The starting design is an antibody Fv directed at an MmcQ/YjbR family DNA-binding protein. All structures and outcomes here are predicted, and none is measured.

Target sequence: MADDVDAIFQRLKRLTAEAGLPDVEESTSYGNPALKVGGKSFVAVKNAETIVISISLDDKEHLLEMAPDVYFQTDHYVGWPHLPVRAAVIGDEELRLRLIGAWLFRAPKKLAAGFKDQARS

Starting design: VH: QVQLVESGGGVVQPGRSLRLSCAASGFTFSRNNMHWVRQAPGKGLEWVAVISGRLGHTYSVDSVKGRFTISRDNSKNTLFLQMNSLRAEDTAVYYCAKQAPGGRSPAEFDVWGQGTTVTVSS VL: QSVLTQPPSVSAAPGQKVTISCSGSSSNIGDNDVSWYQQLPGTAPKLLIYDDDERPSGIPDRFSGSKSGTSTTLGITGLQTGDEADYYCGTTDSSSYDVVFGGGTKLTVL

The two are predicted to dock like this:
């Protein structure tokens, strides 16, 4: 429902803030709540059950193979660097890691390098 | 050297079948999404289908759903397109294409074969 | 009818600059990265631009890409006779989930 979508979106906003991800903007993608960096969406709430994250093709295939109870793919995402995630199954710690990875995947290279340098210190 | 070589095209009557093959070399085939793209005579490019690397998940354009099946054999580095119930509008050069692994879009084909011609006519 | 709209042809003299436009919608060019392809006569397409404005290794910097809103542009400077080709924009469409191409633009170098 719309309230569940809003709750998932607030969870995404909280986790990205806790991770210290700079330059995150709230937006929409095809009517779905989304977070963007550098004008590009890195995560969206597809519906009351599903988060879609940006991800490399190699990592996507790995997660689909190793954790099918958390990650899945509908036919239309084949070939996309996007991965559906079961919102009710994924825990906050794992989702935080996926959000960091998704942000790094979409962020402008200079911004991503700056974040990595700060994270090491 | 990354290479893609298609084969299996020919002239067939409407309603018949053909199976196209694409031999891949010079890259880790099983880690790369592969596509078929076609081009009718004198026309532009039309995307047909995609298959994912290890897991073999597929998606295709509506006009070929139920008639065409994309598949792969990772042990032989070979991509296939099984084309059933062929129609005149399927007449085209068929290219296999490798999706760029570092790209952010499935529309980024960094290597193409030279194509194989399918002609459907009576 | 192509989902993405390109002019059917453009022309310019050797050494000059040309731009090729590609127009789409919020569901394709607006939200998704664009690639450009060169197809020389009788050959397979070749990737020129990806991720809106990046060049693959081996593509000279006289080829450039840009995007504004739902439109994208391929720029070619220092035109050479070997640049005569058909040029296609490509992207994904989030409403159909297809890969989609423009209808192609024939570049003539006069």
């Amino acid at each position: 429902m719309a309230d569940d979508v809003d709750a998932i979106f607030q969870r995404l906003k909280r986790l990205t803030a806790e991770a210290g991800l700079p330059d995150v903007e709230e937006s929409t993608s095809y009517g779905n709540p989304a977070l963007k960096v550098g004008g590009k969406s890195f995560v969206a709430v597809k519906n009351a059950e599903t988060i879609v994250i940006s991800i490399s093709l190699d990592d996507k295939e790995h997660l689909l193979e190793m954790a099918p109870d958390v990650y899945f793919q509908t036919d239309h995402y084949v070939g996309w660097p996007h991965l559906p995630v079961r919102a009710a199954v994924i825990g906050d710690e794992e989702l935080r890691l996926r959000l960091i990875g998704a942000w790094l995947f979409r962020a402008p290279k200079k911004l991503a390098a700056g974040f990595k340098d700060q994270a090491r210190s | 050297q990354v290479q893609l070589v298609e084969s299996g095209g020919g002239v067939v009557q409407p309603g018949r079948s053909l199976r196209l093959s694409c031999a891949a070399s010079g890259f880790t085939f099983s880690r790369n999404n592969m596509h078929w793209v076609r081009q009718a005579p004198g026309k532009g490019l039309e995307w047909v289908a995609v298959i994912s690397g290890r897991l073999g998940h597929t998606y295709s354009v509506d006009s070929v759903k139920g008639r065409f099946t994309i598949s792969r054999d990772n042990s032989k580095n070979t991509l296939f397109l099984q084309m059933n119930s062929l129609r005149a509008e399927d007449t085209a050069v068929y290219y296999c294409a490798k999706q760029a692994p570092g790209g952010r879009s499935p529309a980024e084909f960094d290597v193409w074969g030279q194509g194989t011609t399918v002609t459907v006519s009576s | 009818q192509s989902v993405l709209t390109q002019p059917p042809s453009v022309s310019a003299a050797p050494g000059q600059k040309v731009t090729i436009s590609c127009s789409g919608s919020s569901s394709n060019i607006g939200d998704n990265d664009v690639s450009w392809y060169q197809q020389l006569p009788g050959t397979a397409p070749k990737l020129l631009i990806y991720d809106d404005d990046e060049r693959p290794s081996g593509i000279p910097d006289r080829f450039s890409g840009s995007k504004s809103g739902t439109s994208t542009t391929l720029g070619i400077t220092g035109l050479q006779t070997g640049d005569e080709a058909d040029y296609y924009c490509g992207t994904t469409d989030s409403s159909s989930y297809d890969v989609v191409f423009g209808g192609g633009t024939k570049l003539t170098v006069l």

Numbering is sequential along each chain, not by an antibody scheme. The heavy-chain CDR-H2 loop lies against target Glu61, Glu65 and the stretch from Gln73 to Val78, while CDR-H3 reaches target Leu57, Gly79, Trp80, Phe105 and Arg106. The light chain covers target Tyr30, His76 and Trp80, and light-chain Asp33 and Asp52 form salt bridges with target Lys40.

## Mutant 1: light-chain 33

With light-chain aspartate 33 to tyrosine, the binder is predicted to grip the target about the same. The salt bridge to target Lys40 gives way to packing against that lysine, which may offset the lost charge pairing. The starting design remains the working design.

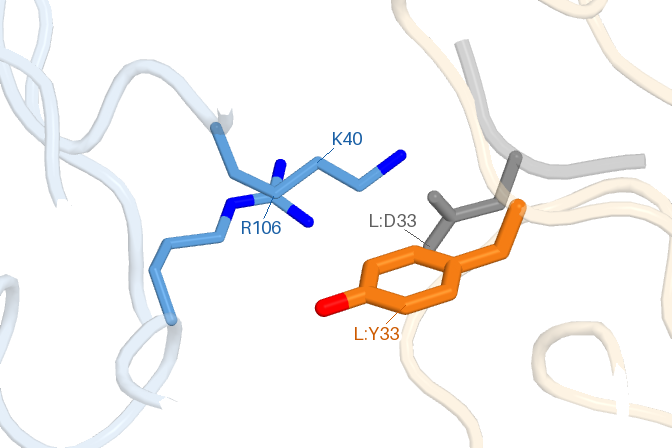
Light-chain aspartate 33 (gray) to tyrosine (orange), with target Lys40 and Arg106 (blue). In every panel, a dashed line is a polar contact in that particular model; the description keeps to bonds found in a majority of the models.

## Mutant 2: heavy-chain 53

The heavy-chain glycine 53 to isoleucine mutant has a far looser predicted grip and is dropped. The glycine only grazes target Glu61, and the mutant cannot be placed reliably on the target. CDR-H2 may lack room for a branched side chain here, or need glycine's backbone freedom.

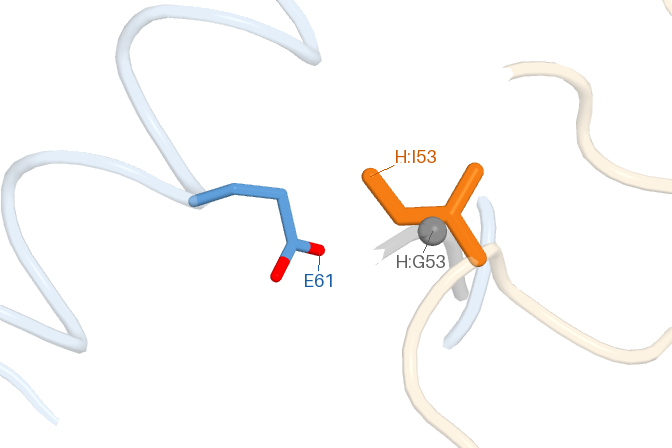
Heavy-chain glycine 53 to isoleucine, with target Glu61.

## Mutant 3: both chains

Under heavy-chain serine 52 to threonine and proline 106 to serine, plus light-chain threonine 92 to leucine and tyrosine 97 to proline, predicted binding is essentially unaffected. Heavy-chain Thr52 still hydrogen-bonds to target Glu61, and light-chain Leu92 and Pro97 retain packing with target Trp80 and His76, respectively. Heavy-chain Ser106 loses most of the proline's contact with target Gly79 and Trp80, but other heavy-chain residues gain contacts there, perhaps compensating. The set is not kept.

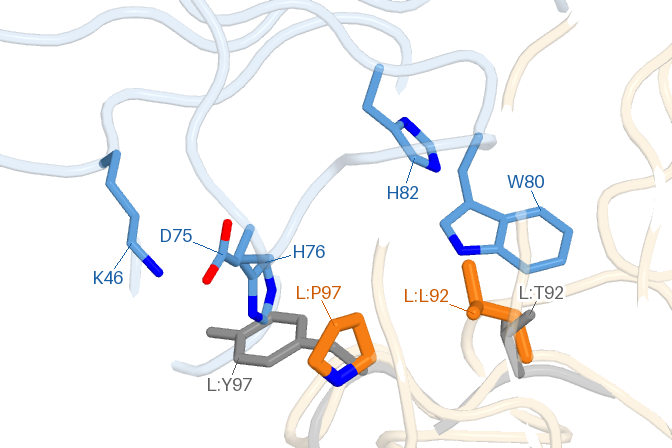
Light-chain tyrosine 97 to proline and threonine 92 to leucine, with target residues including His76 and Trp80.

## Mutant 4: light-chain 94

Light-chain serine 94 to leucine is expected to strengthen binding. The serine hydrogen-bonds to target Tyr30 and rests against it, whereas leucine gives up the bond and lies against both target Tyr30 and Trp80. A larger nonpolar side chain probably suits these aromatic rings better than a hydroxyl. This mutant becomes the working design.

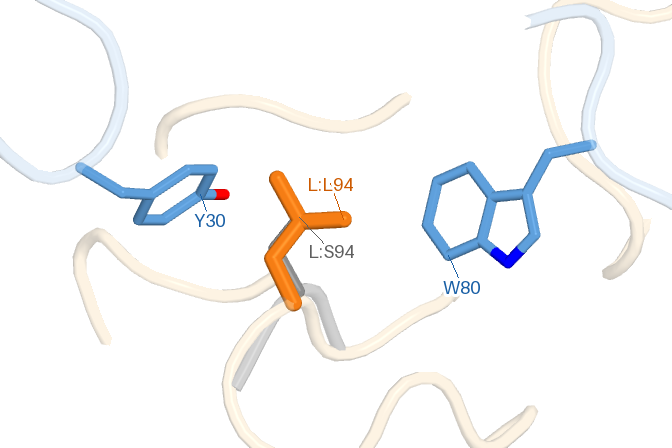
Light-chain serine 94 to leucine, with target Tyr30 and Trp80.

## Mutant 5: heavy-chain 59

Modelling indicates that heavy-chain tyrosine 59 to alanine weakens the interface. In the working design the ring covers target Asp75, His76 and Val78, a surface that alanine hardly reaches. Light-chain Tyr97 also loses contact with target Trp80. Lost packing is the likely cost, and the tyrosine stays.

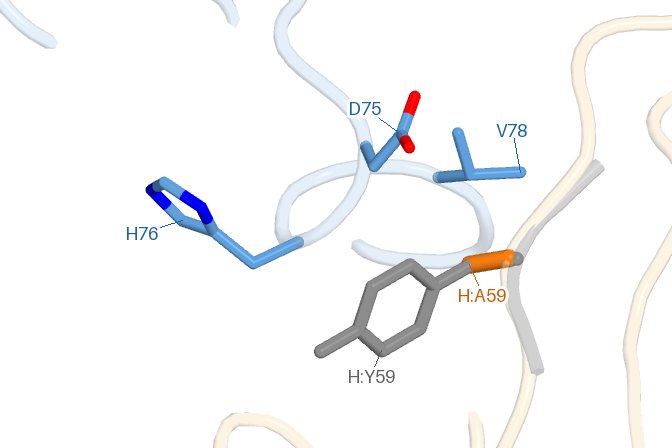
Heavy-chain tyrosine 59 to alanine, with target Asp75, His76 and Val78.

## Mutant 6: heavy-chain 52

With heavy-chain serine 52 to threonine alone, the binder is predicted to grip worse, so the working design stands. Either hydroxyl bonds to target Glu61. Heavy-chain Tyr59 loses its packing with target His76, but contacts appear with target Leu64 and Arg106, leaving no clear explanation for the decline.

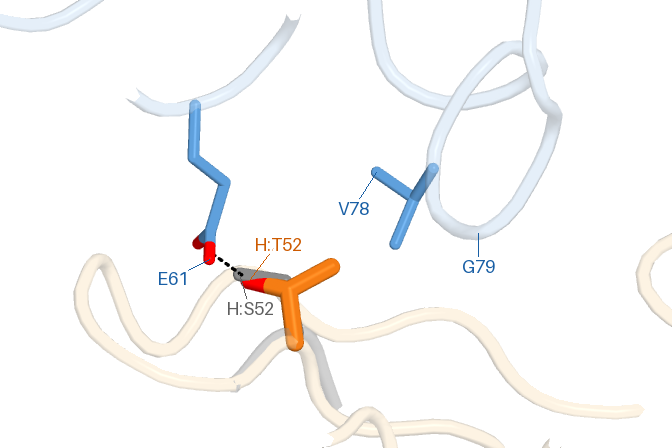
Heavy-chain serine 52 to threonine, with target Glu61, Val78 and Gly79.

## Mutant 7: heavy-chain 33, 54, 59 and 106

The mutant combining heavy-chain asparagine 33 to glutamate, arginine 54 to phenylalanine, tyrosine 59 to lysine and proline 106 to asparagine has a far looser predicted grip and is discarded. No dependable bound structure emerges. The mutations remove the arginine paired with target Glu65, the ring over target His76 and the proline against target Trp80, but their effects cannot be separated.

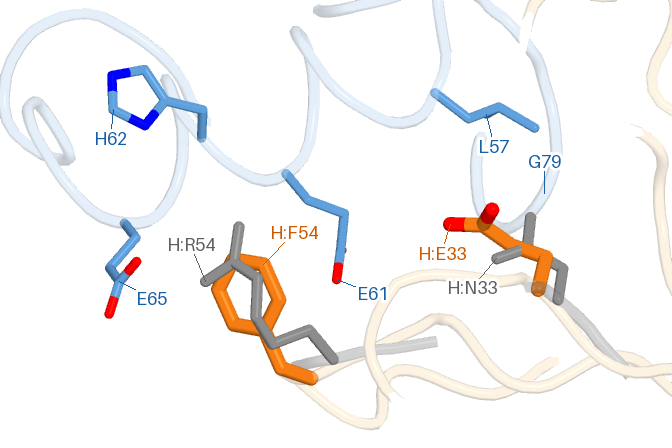
Heavy-chain arginine 54 to phenylalanine and asparagine 33 to glutamate, with target residues including Leu57, Glu61 and Glu65.

## Mutant 8: heavy-chain 54

Under heavy-chain arginine 54 to histidine, interaction with the target is predicted to be disfavoured. Arginine forms a salt bridge with target Glu65 and meets target Glu61 through packing and a backbone hydrogen bond. Histidine offers only hydrogen bonding to Glu65. Being shorter and mostly neutral, it probably suits this acidic helix less well, and arginine is retained.

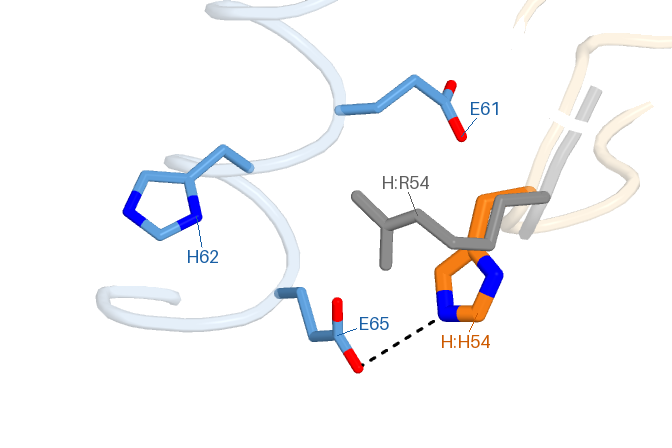
Heavy-chain arginine 54 to histidine, with target Glu61, His62 and Glu65.

## Mutant 9: heavy-chain 33 and 104

Heavy-chain asparagine 33 to aspartate with arginine 104 to serine is expected to weaken binding greatly, and neither is kept. The serine removes a positive charge near target Lys40 and Arg106 and hydrogen-bonds to the latter. The aspartate rests against target Leu57 but brings a negative charge close to target Glu61. That repulsion is a plausible cause, though neither mutation is tested alone.

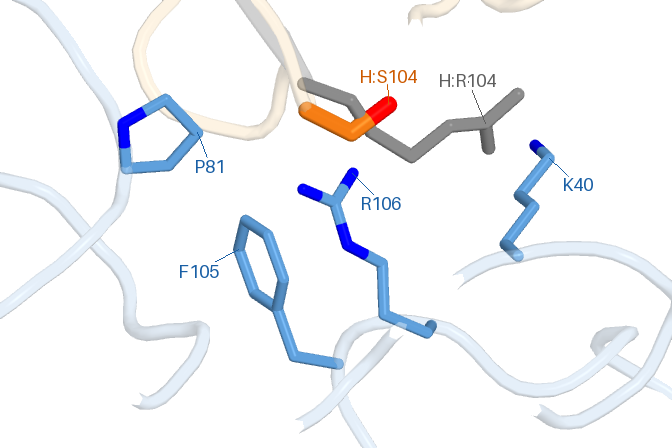
Heavy-chain arginine 104 to serine, with target Lys40, Pro81, Phe105 and Arg106.

## Mutant 10: heavy-chain 50 and 57

Modelling indicates that heavy-chain valine 50 to serine with histidine 57 to asparagine severely weakens the interface. Both original residues touch target Val78, and the histidine hydrogen-bonds to target Gln73. Smaller polar side chains may leave that valine poorly covered, but the mutant's placement is too uncertain to tell. The pair is dropped.

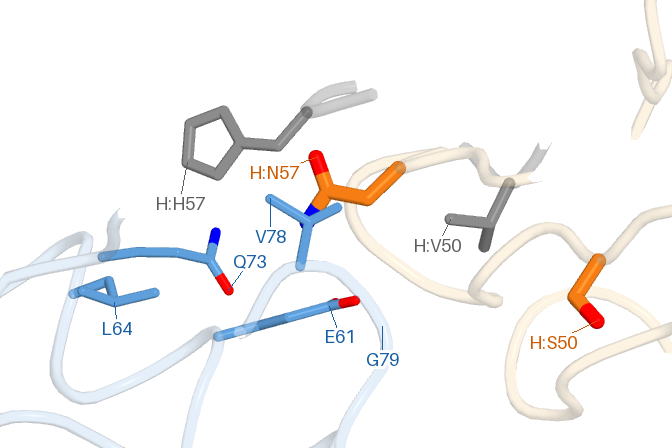
Heavy-chain histidine 57 to asparagine and valine 50 to serine, with target residues including Gln73 and Val78.

## Mutant 11: heavy-chain 106

With heavy-chain proline 106 to threonine, the binder is predicted to grip worse, and proline stays. Packing shifts from target Gly79 and Trp80 to Trp80 and Pro81, which does not itself explain the loss. Proline's rigidity may help to shape CDR-H3.

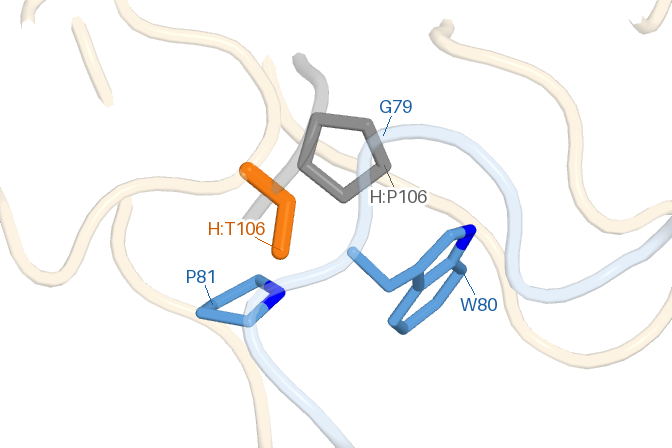
Heavy-chain proline 106 to threonine, with target Gly79, Trp80 and Pro81.

## Mutant 12: heavy-chain 52 and light-chain 99

The mutant pairing heavy-chain serine 52 to threonine with light-chain valine 99 to arginine has a tighter predicted grip, and both mutations enter the working design. The threonine preserves the hydrogen bond to target Glu61. Whereas the valine makes no lasting contact, the longer arginine hydrogen-bonds to the backbone of target Val78. Since the threonine alone does worse on the same background, the arginine appears responsible, by itself or in concert with it.

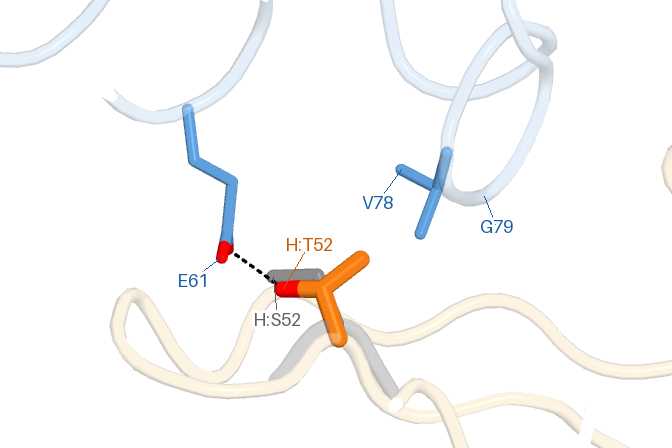
Heavy-chain serine 52 to threonine, with target Glu61, Val78 and Gly79.

## Mutant 13: heavy-chain 99 and 104

Under heavy-chain glutamine 99 to leucine and arginine 104 to phenylalanine, interaction is predicted to be strongly disfavoured. The glutamine hydrogen-bonds to the target backbone at Gly79, and the arginine now does so at Phe105 and Ala107. Their nonpolar replacements cannot: leucine merely brushes the surface, and phenylalanine keeps only packing with target Phe105. The lost bonds probably matter, in unknown shares, and the pair is discarded.

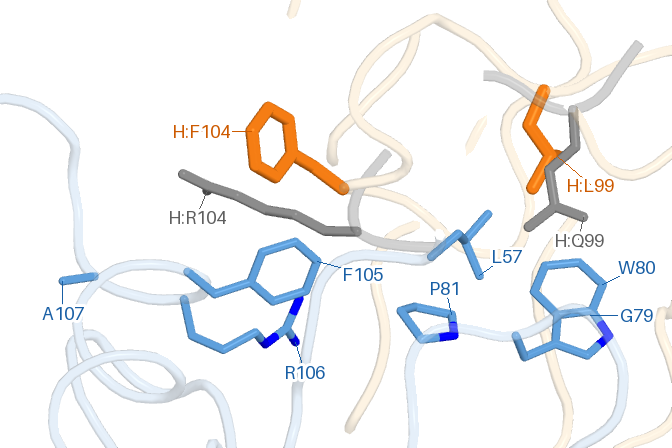
Heavy-chain arginine 104 to phenylalanine and glutamine 99 to leucine, with target residues including Gly79, Phe105 and Ala107.

## Mutant 14: both chains

Heavy-chain asparagine 33 to valine, proline 101 to threonine and phenylalanine 109 to tyrosine, with light-chain glycine 30 to glutamate, are expected to strengthen binding. The valine sits against target Gly79, which the asparagine only skims, while the other new residues make no persistent target contact. Heavy-chain Thr52 trades its bond to target Glu61 for packing with target Val78. A closer fit around this target loop may explain the gain, though no single mutation can be credited. All four join the working design.

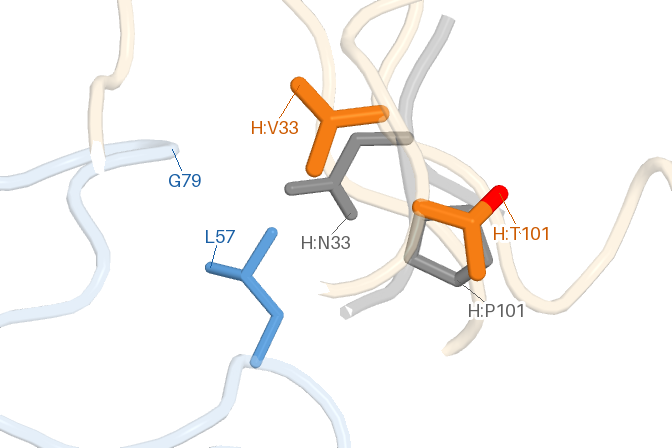
Heavy-chain asparagine 33 to valine and proline 101 to threonine, with target Leu57 and Gly79.

## Mutant 15: both chains

Modelling indicates that heavy-chain histidine 57 to aspartate, glycine 102 to serine and arginine 104 to leucine, with light-chain serine 27 to glycine, weaken the interface. The aspartate preserves contacts with target Gln73 and Val78, and the new serine has no stable target partner. The leucine loses the arginine's bonds to the target backbone at Phe105 and Ala107, although its own backbone bonds to target Arg106. Light-chain Gly27 scarcely reaches target Tyr30, and light-chain Asp31 loses its salt bridge to target Lys36. Any of these losses could contribute, and the set is not kept.

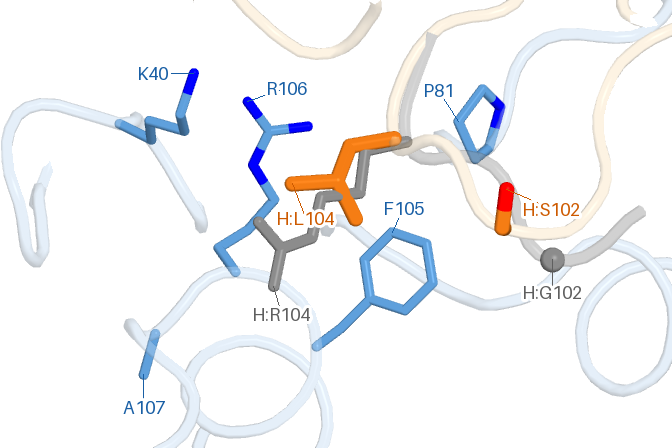
Heavy-chain arginine 104 to leucine and glycine 102 to serine, with target residues including Phe105, Arg106 and Ala107.

## Mutant 16: both chains

With heavy-chain leucine 55 to arginine, glycine 102 to threonine and proline 106 to leucine, plus light-chain aspartate 31 to valine, the binder is predicted to grip far worse. The original leucine lies along target Glu61, Leu64 and Glu65, the proline meets target Trp80 and Pro81, and the aspartate engages target Tyr30 and Lys36. No trustworthy complex shows which change matters, and the working design stands.

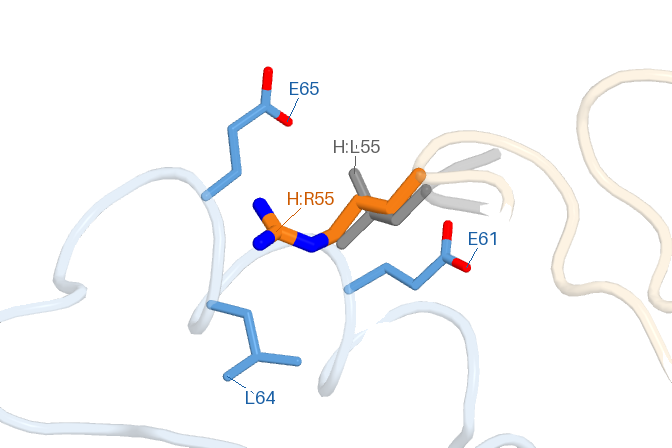
Heavy-chain leucine 55 to arginine, with target Glu61, Leu64 and Glu65.

## The resulting design

The best design is mutant 14, which also carries the mutations of mutants 4 and 12. It is predicted to bind far better than the starting design, with a confidently modelled interface.

Final design: VH: QVQLVESGGGVVQPGRSLRLSCAASGFTFSRNVMHWVRQAPGKGLEWVAVITGRLGHTYSVDSVKGRFTISRDNSKNTLFLQMNSLRAEDTAVYYCAKQATGGRSPAEYDVWGQGTTVTVSS VL: QSVLTQPPSVSAAPGQKVTISCSGSSSNIEDNDVSWYQQLPGTAPKLLIYDDDERPSGIPDRFSGSKSGTSTTLGITGLQTGDEADYYCGTTDLSSYDRVFGGGTKLTVL

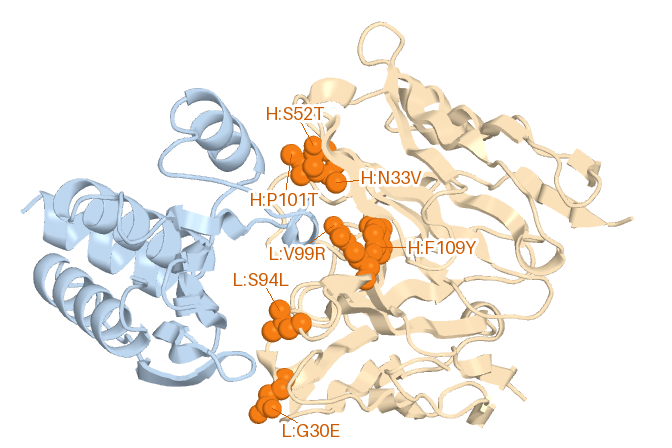
The final complex, with the target pale blue, the binder pale orange and side chains that differ from the start as orange spheres.

The predictions favour close coverage of the target loop from Val78 to Pro81 and its aromatic neighbours. Nonpolar or ring-bearing side chains supply this at heavy-chain Val33, His57, Tyr59 and Pro106, and at light-chain Leu94 and Tyr97. Long hydrogen-bond donors reach the target backbone from heavy-chain Gln99 and Arg104 and light-chain Arg99. Heavy-chain Arg54 and Leu55 bring positive charge and packing to the target's acidic helix, while light-chain Asp31, Asp33 and Asp52 face target Lys36, Lys40 and Arg106.

Single mutations give the clearest support for light-chain Leu94 and heavy-chain Gly53, Arg54, Tyr59 and Pro106. In the heavy chain, the predictions accordingly discourage bulk at 53, loss of charge at 54 and loss of the ring at 59. Less certainly, since the evidence comes from combinations, they discourage acidic residues at heavy-chain 33, small polar replacements at heavy-chain 50 and 57 together, and nonpolar residues at heavy-chain 99 and 104.